# Designing a nanobody against an Actinomycetes SH3 domain-containing protein

The target is an SH3 domain-containing protein from Actinomycetes.

Target sequence: MSIRVLHDHDIPSRRAIRVRPGECVRVGERSPEWPAFVFVVTTNGEGWVPERHLDASRPEAIVCDDYDTQELPVGTGDLVEVLRSDDPSAWSWCRDRDGREGWVPHSALT

Starting nanobody, numbered sequentially along the chain: QVQLVESGGGLVQAGGSLRLSCAASGSISIYWRTGWYRQAPGKQRELVAAIFNDGGTIYADSVKGRFTLSRDNAKNTVYLQMNSLKPEDTAVYYCNVFGKDEYWGQGTQVTVSS

Computed backbone of the complex, before any changes:
């Protein structure tokens, strides 16, 4: 499904990471803007991950579901293809006209 | 708000050691994570080492066993002892604190010659 972007989304300079089931991650703060997300730190980097992808252990958790933190930079008026939507996190995995993929917040699409 | 100032960088031969310091203008104990990042030319910034509010630490796989992070809360300072340095460790090293807010230092250059 293709959607016209309504608001710019700039991405952080932080390198994207991917967490895989079975990995142990250190869990930090819950995002005040994105309540589904907690910050995780691993030996390969760090990023915001939906808490539902983690077990309940703290201060370290085991990853239960695969997650890639890559975000897609988009500008107002861009056309993106929504490849999958994640309503609990309020983000969708999208593809731009150049074939780049990543997460876009629903607030940028609606 | 806190200001972070890194020092201790320089030129060193492979196999050598350096000790980096990060002096904070205020308490670092209020941040759940304090750490070191590095960025080599043409690469993205990457985590090197972090220390958490409970004293736990994490190290990037590429530096584990060679680098040691320590913290002196009374001096508001965090250190990175870098041993057995390799040319691939050449980068600008940044101090960072993270909690409610995130702050970065200006960076200190580390150059490891073969």
């Amino acid at each position: 499904m293709s959607i016209r972007v309504l608001h710019d989304h700039d991405i952080p300079s932080r390198r994207a990471i991917r967490v895989r089931p079975g990995e142990c991650v250190r869990v930090g703060e819950r995002s005040p803007e994105w309540p589904a997300f907690v910050f995780v730190v691993t030996t390969n980097g760090e990023g915001w991950v939906p808490e539902r992808h983690l077990d309940a252990s703290r201060p370290e958790a085991i990853v239960c579901d695969d997650y890639d933190t890559q975000e897609l930079p988009v500008g107002t008026g861009d056309l993106v293809e929504v490849l999958r939507s994640d309503d609990p996190s309020a983000w969708s995995w999208c593809r731009d006209r150049d074939g780049r993929e990543g997460w876009v917040p629903h607030s940028a699409l609606t | 708000q806190v200001q972070l100032v890194e020092s201790g960088g320089g030129l060193v031969q492979a196999g050598g050691s350096l000790r980096l310091s990060c002096a904070a203008s205020g308490s670092i104990s209020i941040y759940w994570r304090t750490g070191w990042y590095r960025q080599a030319p043409g690469k993205q910034r990457e985590l090197v080492a972090a220390i958490f509010n409970d004293g736990g630490t994490i190290y990037a796989d590429s530096v584990k066993g060679r680098f040691t992070l320590s913290r002196d809360n009374a001096k508001n300072t965090v250190y990175l002892q870098m041993n057995s340095l390799k040319p691939e460790d050449t980068a600008v090293y940044y101090c960072n604190v993270f909690g409610k807010d995130e702050y970065w230092g200006q960076g200190t250059q580390v150059t490891v010659s073969s």

Every structure and binding effect described here is a computed prediction, not a measurement.

## 1. Positions 33 and 59

The binder's Arg33 forms a salt bridge with target Glu46 but lies near the like-charged target Arg14, while its Tyr59 grazes target Thr43. What happens with lysine in place of Arg33 and glutamine in place of Tyr59?

The calculation strongly favors this design, which becomes the template, the base for further edits until a better design replaces it. Lys33 keeps the bridge and adds packing against target Val41, and Gln59 still only grazes Thr43. Binder Asp61 gains hydrogen bonds to Thr43, and binder Trp32 meets target Val27. The slimmer lysine may let the surfaces settle together, though neither edit is tested alone.

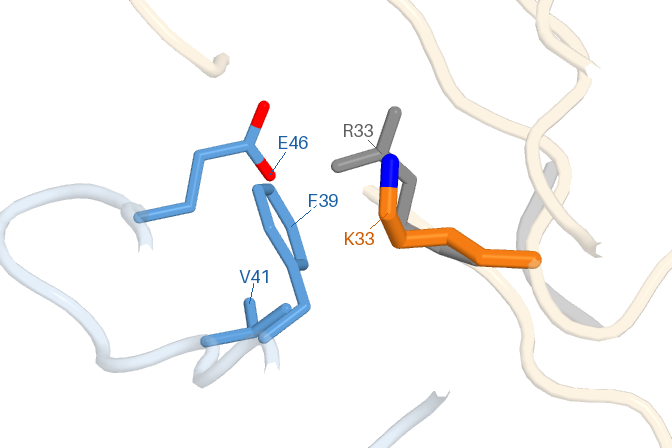
Lysine in place of Arg33, with the old side chain gray, the new one orange, and target Phe39, Val41 and Glu46 blue. In every panel, a dashed line is a polar contact in that particular model; a bond that most other predictions lack is treated as absent in the text.

## 2. Positions 52 and 58

In the binder's CDR2 loop, Phe52 rests against target Arg26 and Val41, and Ile58 against target Val41, Thr42 and Thr43. How does a design fare with lysine in place of Phe52 and tyrosine in place of Ile58?

It is far inferior by the score. No reliable bound arrangement emerges, so there are no contacts to read. A positive charge beside Arg26 is a plausible liability, but the bulkier tyrosine could also contribute.

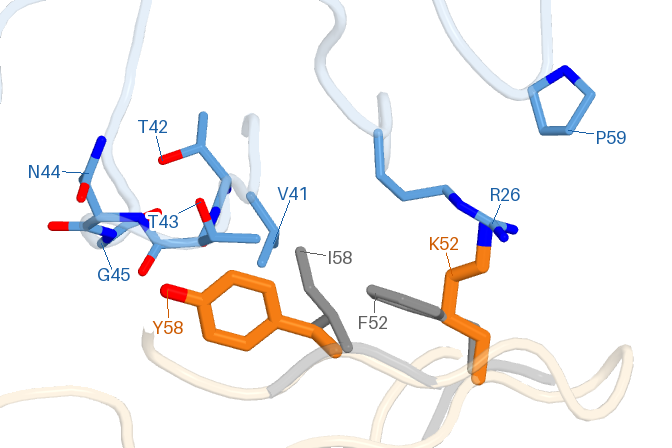
Lysine in place of Phe52 and tyrosine in place of Ile58, overlaid on the template's pose near target Arg26, Val41 and Thr43.

## 3. Positions 56 and 58

Binder Gly56 brushes target Arg26, and Ile58 covers target Val41 through Thr43. What follows from valine in place of Gly56 and leucine in place of Ile58?

The pair is computed to be favorable, and both edits enter the template. Leu58 covers the same three residues, Val56 hardly reaches Arg26, and binder Leu47 now contacts target Glu46. Leucine's different branching may improve the fit, but the contacts do not reveal which edit helps.

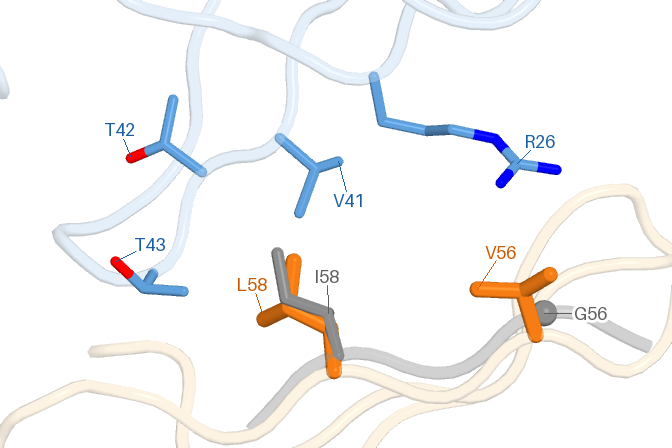
Valine in place of Gly56 and leucine in place of Ile58, with target Arg26, Val41, Thr42 and Thr43.

## 4. Positions 54 and 100

Binder Asp54 makes a salt bridge to target Arg26, whereas Lys100, in CDR3, only skims target Glu29. What about tyrosine in place of Asp54 and arginine in place of Lys100?

This design is heavily disfavored by the calculation. Tyr54 lies against target Pro59 and hydrogen-bonds to target Glu60, while Arg100 still skims Glu29. The bridge is gone, as are the Leu47 contact and a backbone hydrogen bond between binder Arg45 and target Arg15. The new contacts apparently cannot repay these losses.

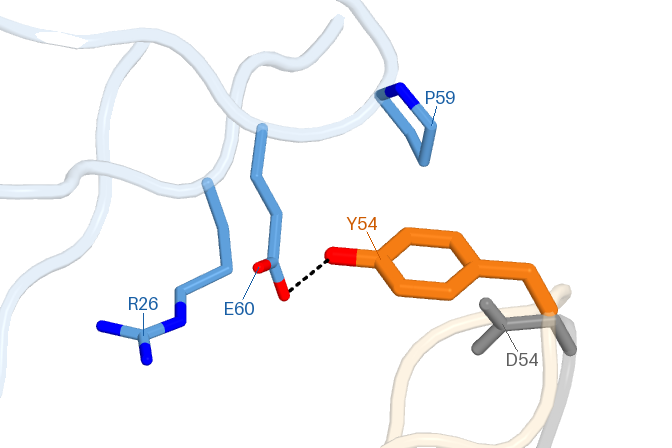
Tyrosine in place of Asp54, with target Arg26, Pro59 and Glu60.

## 5. Position 100

Binder Lys100 has its glancing contact with target Glu29. What does asparagine in place of Lys100 do?

The score is about level, and the template keeps lysine. Asn100 has no lasting target contact. Binder Gln44 gains a hydrogen bond to the backbone of target Arg14, while binder Trp32 loses contact with target Arg26. Position 100 seems to contribute little.

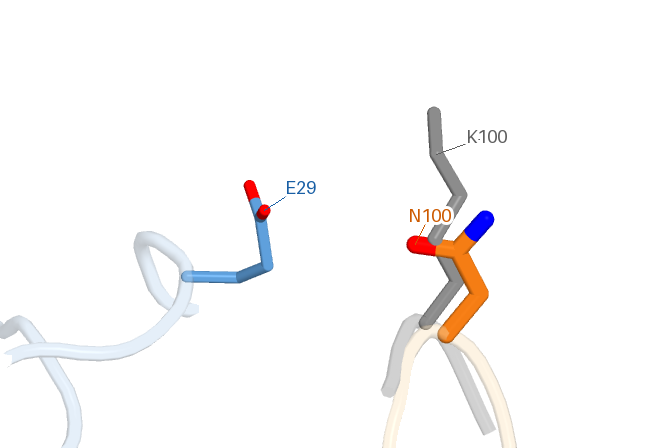
Asparagine in place of Lys100, with target Glu29.

## 6. Positions 52 and 99

Binder Phe52 sits on target Arg26 and Val41, and binder Gly99 just reaches target Glu29. Where do leucine in place of Phe52 and aspartate in place of Gly99 lead?

The result is computed to be very unfavorable. The binder cannot be placed with confidence. Leucine may be a poor substitute for a flat ring, and aspartate may repel Glu29, but this design cannot separate the two.

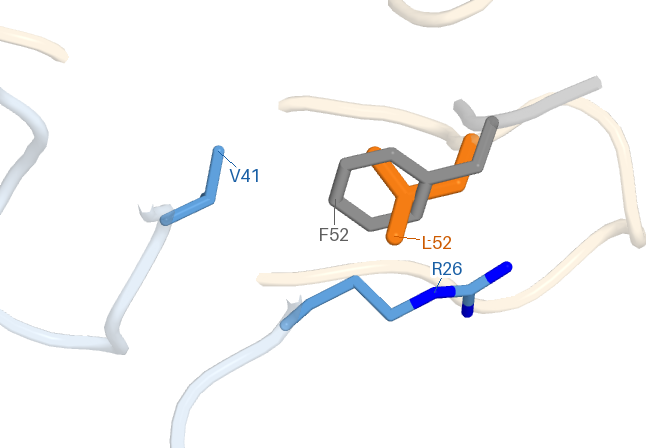
Leucine in place of Phe52, with target Arg26 and Val41.

## 7. Positions 54 and 56

Target Arg26 pairs with binder Asp54 and lightly touches binder Val56. What is the effect of methionine in place of Asp54 and glutamate in place of Val56?

By the score, the design is inferior to the template. Glu56 takes over the salt bridge, Met54 finds no steady partner, and binder Trp32 loses its packing on Arg26. The relocated charge may compensate only in part.

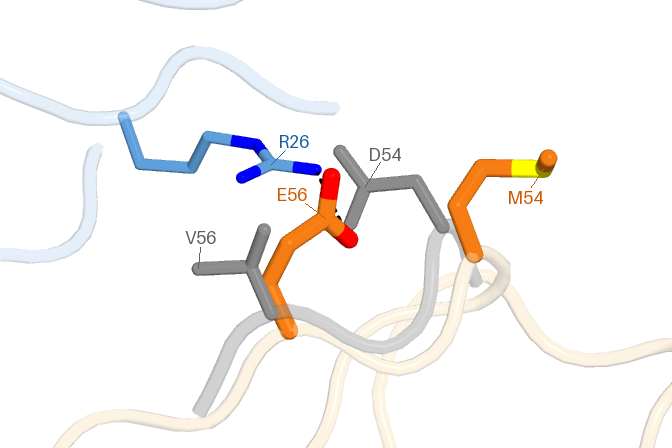
Methionine in place of Asp54 and glutamate in place of Val56, with target Arg26.

## 8. Position 52

The ring of binder Phe52 contacts target Arg26 and Val41. How does isoleucine in place of Phe52 compare?

The calculation strongly disfavors it, and yields no dependable pose. Since this edit stands alone, hydrophobicity appears insufficient here. A flat aromatic face probably fits against the arginine and valine in a way that a branched chain cannot.

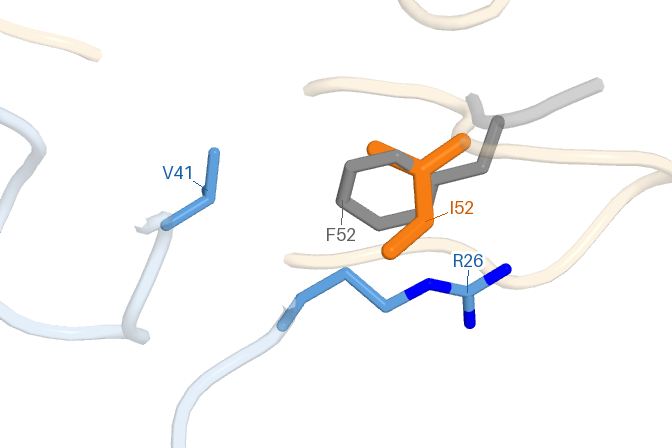
Isoleucine in place of Phe52, overlaid on the template's pose beside target Arg26 and Val41.

## 9. Position 102

In CDR3, binder Glu102 forms a salt bridge with target Arg14. What comes of aspartate in place of Glu102?

This design is superior by the score, and Asp102 joins the template. The bridge persists, binder Tyr37 gains packing against Arg14, and binder Gln44 hydrogen-bonds to the backbone of target Pro12 and Arg14. An acid shorter by one carbon may draw this target loop closer to the nanobody's framework.

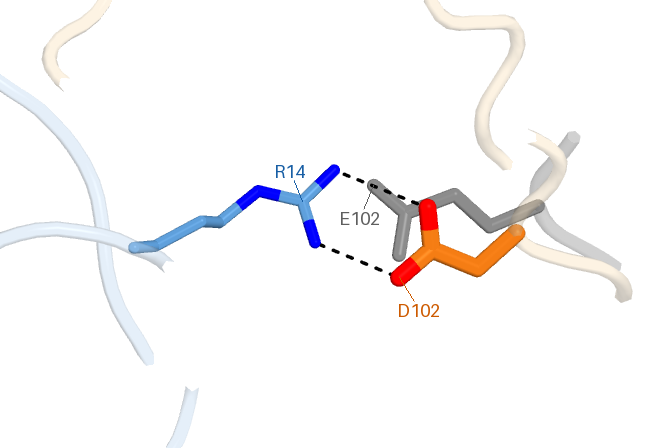
Aspartate in place of Glu102, with target Arg14.

## 10. Positions 52 and 99

Binder Phe52 leans on target Arg26 and Val41, while Gly99 grazes target Glu29. What if the design has glutamate in place of Phe52 and asparagine in place of Gly99?

These edits are computed to be highly unfavorable, and no trustworthy pose results. Glutamate could in principle pair with Arg26, but it would probably cover the nonpolar Val41 poorly. Losing glycine's flexibility may add to the cost.

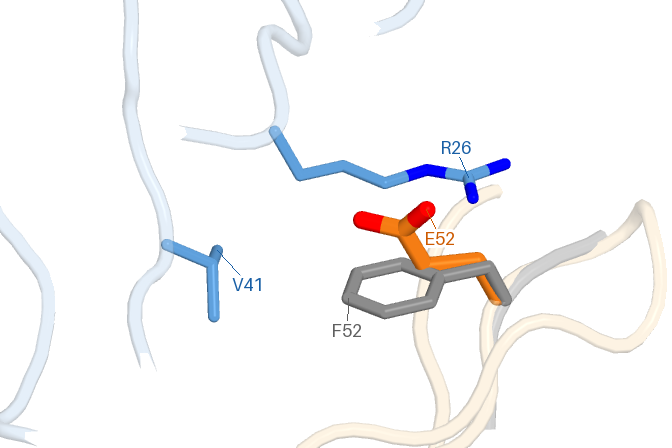
Glutamate in place of Phe52, overlaid on the template's pose beside target Arg26 and Val41.

## 11. Positions 54 and 98

Binder Asp54 pairs with target Arg26, and binder Phe98 nestles against target Arg14, Phe39 and Trp48. How do glutamate in place of Asp54 and tyrosine in place of Phe98 perform?

The design is much inferior by the score. Glu54 retains the bridge, but Tyr98 keeps only Phe39. Binder Arg45 and Leu47 also lose their packing on target Ser13 and Glu46, respectively. The added hydroxyl may fit badly, though the longer acid could share the blame.

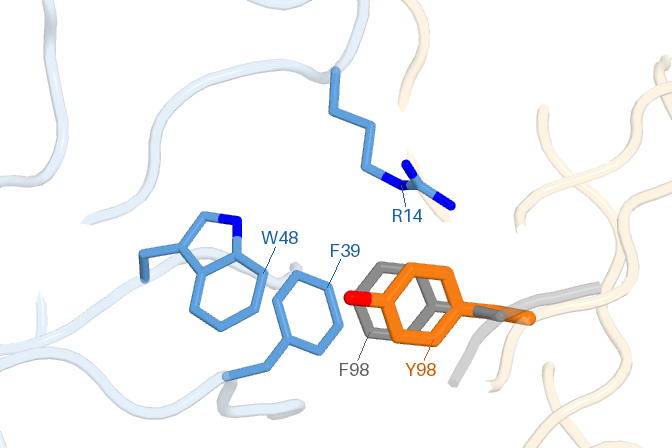
Tyrosine in place of Phe98, with target Arg14, Phe39 and Trp48.

## 12. Position 98

Binder Phe98 touches target Arg14, Phe39 and Trp48. What does leucine in place of Phe98 bring?

It is sharply disfavored by the calculation. Leu98 reaches only Phe39, while binder Trp32 and Lys33 pick up contacts with target Glu29 and Phe39, respectively. Spanning all three of the original partners seems to require phenylalanine's particular shape.

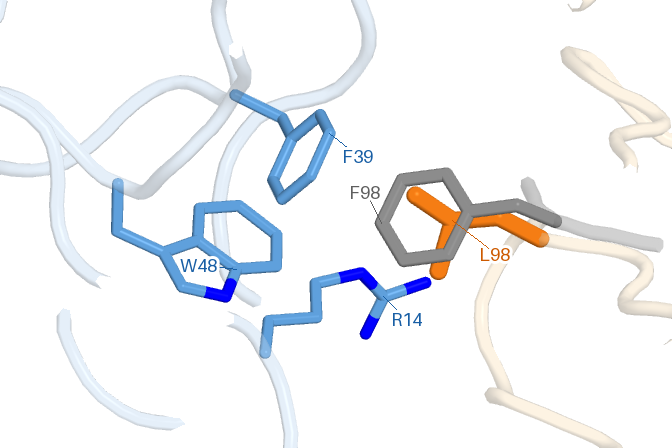
Leucine in place of Phe98, with target Arg14, Phe39 and Trp48.

## 13. Position 33

Binder Lys33 lies on target Val41 and bridges to target Glu46, with the like charge of target Arg14 nearby. How does histidine in place of Lys33 shift the balance?

The edit is computed to be very unfavorable. His33 scarcely reaches Val41 or Glu46. Histidine is shorter and mostly neutral, and the lost bridge and packing likely outweigh any relief from repulsion.

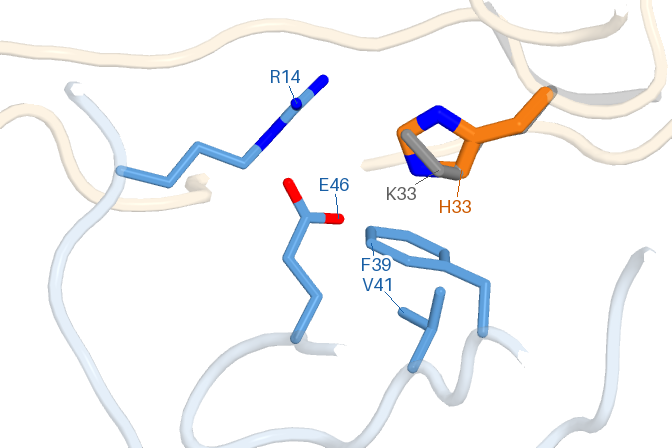
Histidine in place of Lys33, with target Arg14, Phe39, Val41 and Glu46.

## 14. Positions 58 and 98

Binder Leu58 covers target Val41 through Thr43, and Phe98 meets target Arg14, Phe39 and Trp48. What results from phenylalanine in place of Leu58 and leucine in place of Phe98?

The calculation disfavors the pair by a wide margin, leaving the bound arrangement uncertain. Leu98 is already costly alone, so little can be inferred about Phe58.

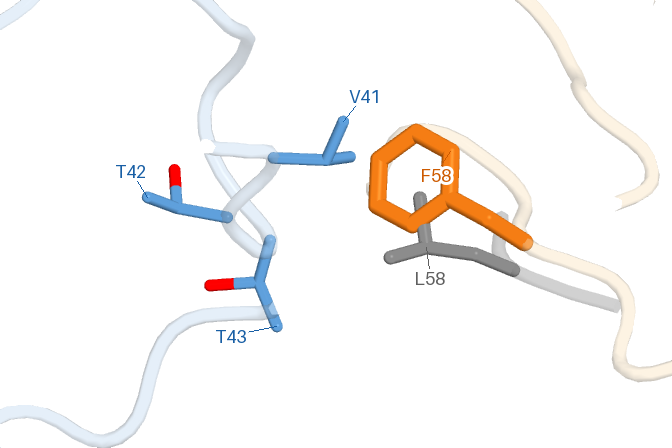
Phenylalanine in place of Leu58, with target Val41, Thr42 and Thr43.

## 15. Positions 58 and 99

Binder Leu58 rests along target Val41, Thr42 and Thr43, and Gly99 brushes target Glu29. What about tyrosine in place of Leu58 and aspartate in place of Gly99?

This design is far inferior by the score. Tyr58 keeps Val41 and Thr43 but loses Thr42, and Asp99 only brushes Glu29. Binder Asp61 loses its hydrogen bonds to Thr43, and binder Tyr37 its packing on target Arg14. The larger ring may pry the surfaces apart, although Asp99 could also be responsible.

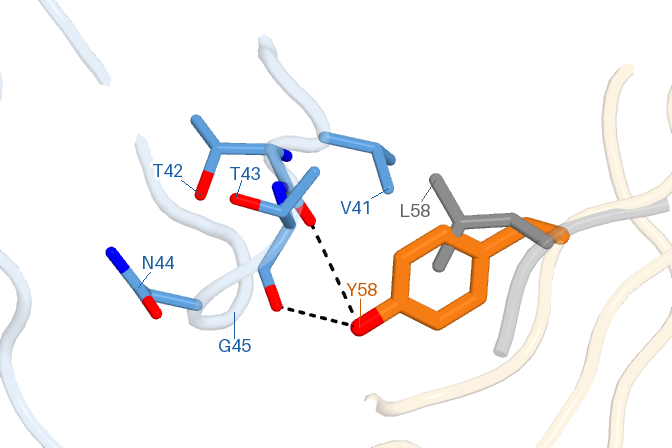
Tyrosine in place of Leu58, with target Val41 through Gly45.

## 16. Positions 52 and 54

Binder Phe52 contacts target Val41 and Arg26, and binder Asp54 pairs with that same arginine. What happens with aspartate in place of Phe52 and glutamate in place of Asp54?

The combination is computed to be strongly unfavorable, with no convincing pose. Extra negative charge near Arg26 apparently cannot replace the ring, though the part played by Glu54 is unresolved.

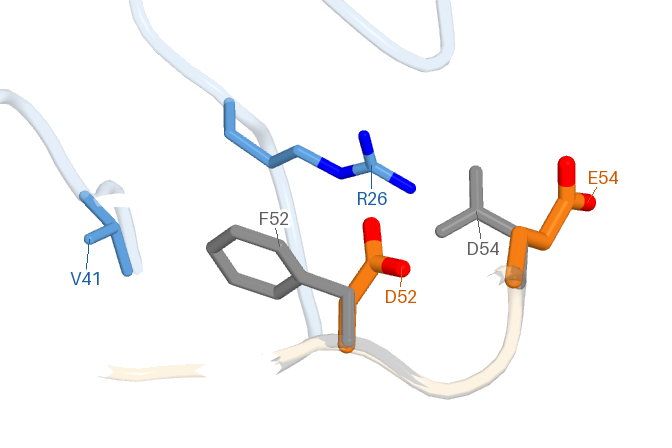
Aspartate in place of Phe52 and glutamate in place of Asp54, overlaid on the template's pose near target Arg26 and Val41.

## 17. Position 59

Binder Gln59 lightly touches target Thr43. How does serine in place of Gln59 fare?

The calculation is essentially indifferent, and the template keeps glutamine. Ser59 makes the same faint contact, suggesting that this side chain matters little.

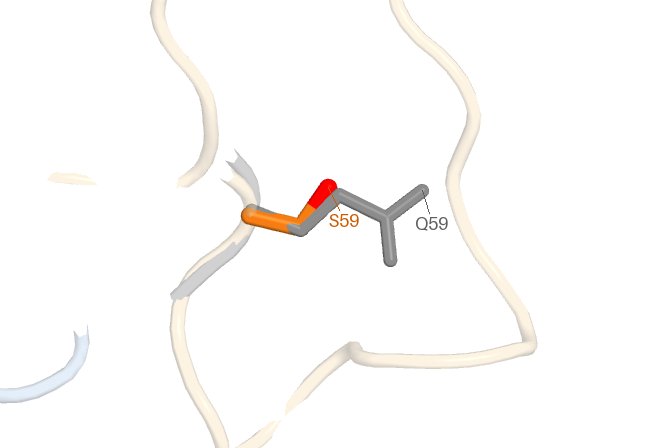
Serine in place of Gln59, with no target residue close enough to be drawn.

## What the predictions favor

The best overall is design 9, far superior to the start by the score and with a confidently predicted interface. It carries Lys33, Val56, Leu58, Gln59 and Asp102.

Final sequence: QVQLVESGGGLVQAGGSLRLSCAASGSISIYWKTGWYRQAPGKQRELVAAIFNDGVTLQADSVKGRFTLSRDNAKNTVYLQMNSLKPEDTAVYYCNVFGKDDYWGQGTQVTVSS

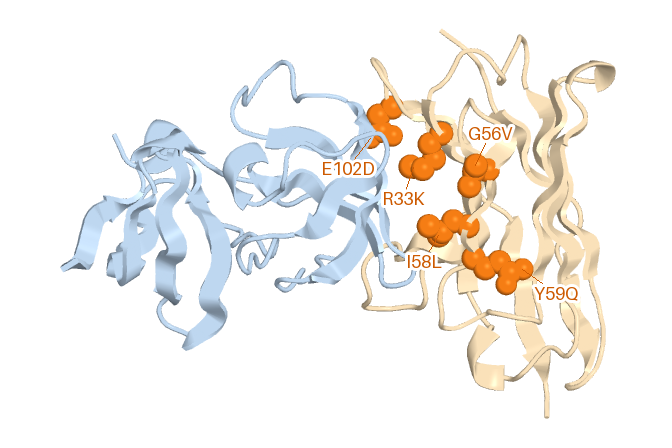
The final complex, with the target pale blue, the binder pale orange, and side chains that differ from the start as orange spheres.

The predictions favor two phenylalanines on the binder: Phe52 against target Arg26 and Val41, and Phe98 against target Arg14, Phe39 and Trp48. Around them, they favor matched charges, with Lys33 for target Glu46, Asp54 for target Arg26, and the short Asp102 for target Arg14. Binder position 58 appears to suit an aliphatic side chain such as leucine, although the evidence there and at 54 comes only from paired edits.

Binder Trp32 and framework residues such as Tyr37, Gln44, Arg45 and Asp61 also support the modelled interface, but no edit tests them. Positions 59 and 100 look tolerant.

The edits to avoid are those that replace either phenylalanine or give up a salt bridge. Aromatic residues at 58 and replacements for Gly99 also deserve caution, since they appear only in strongly disfavored designs, though never on their own.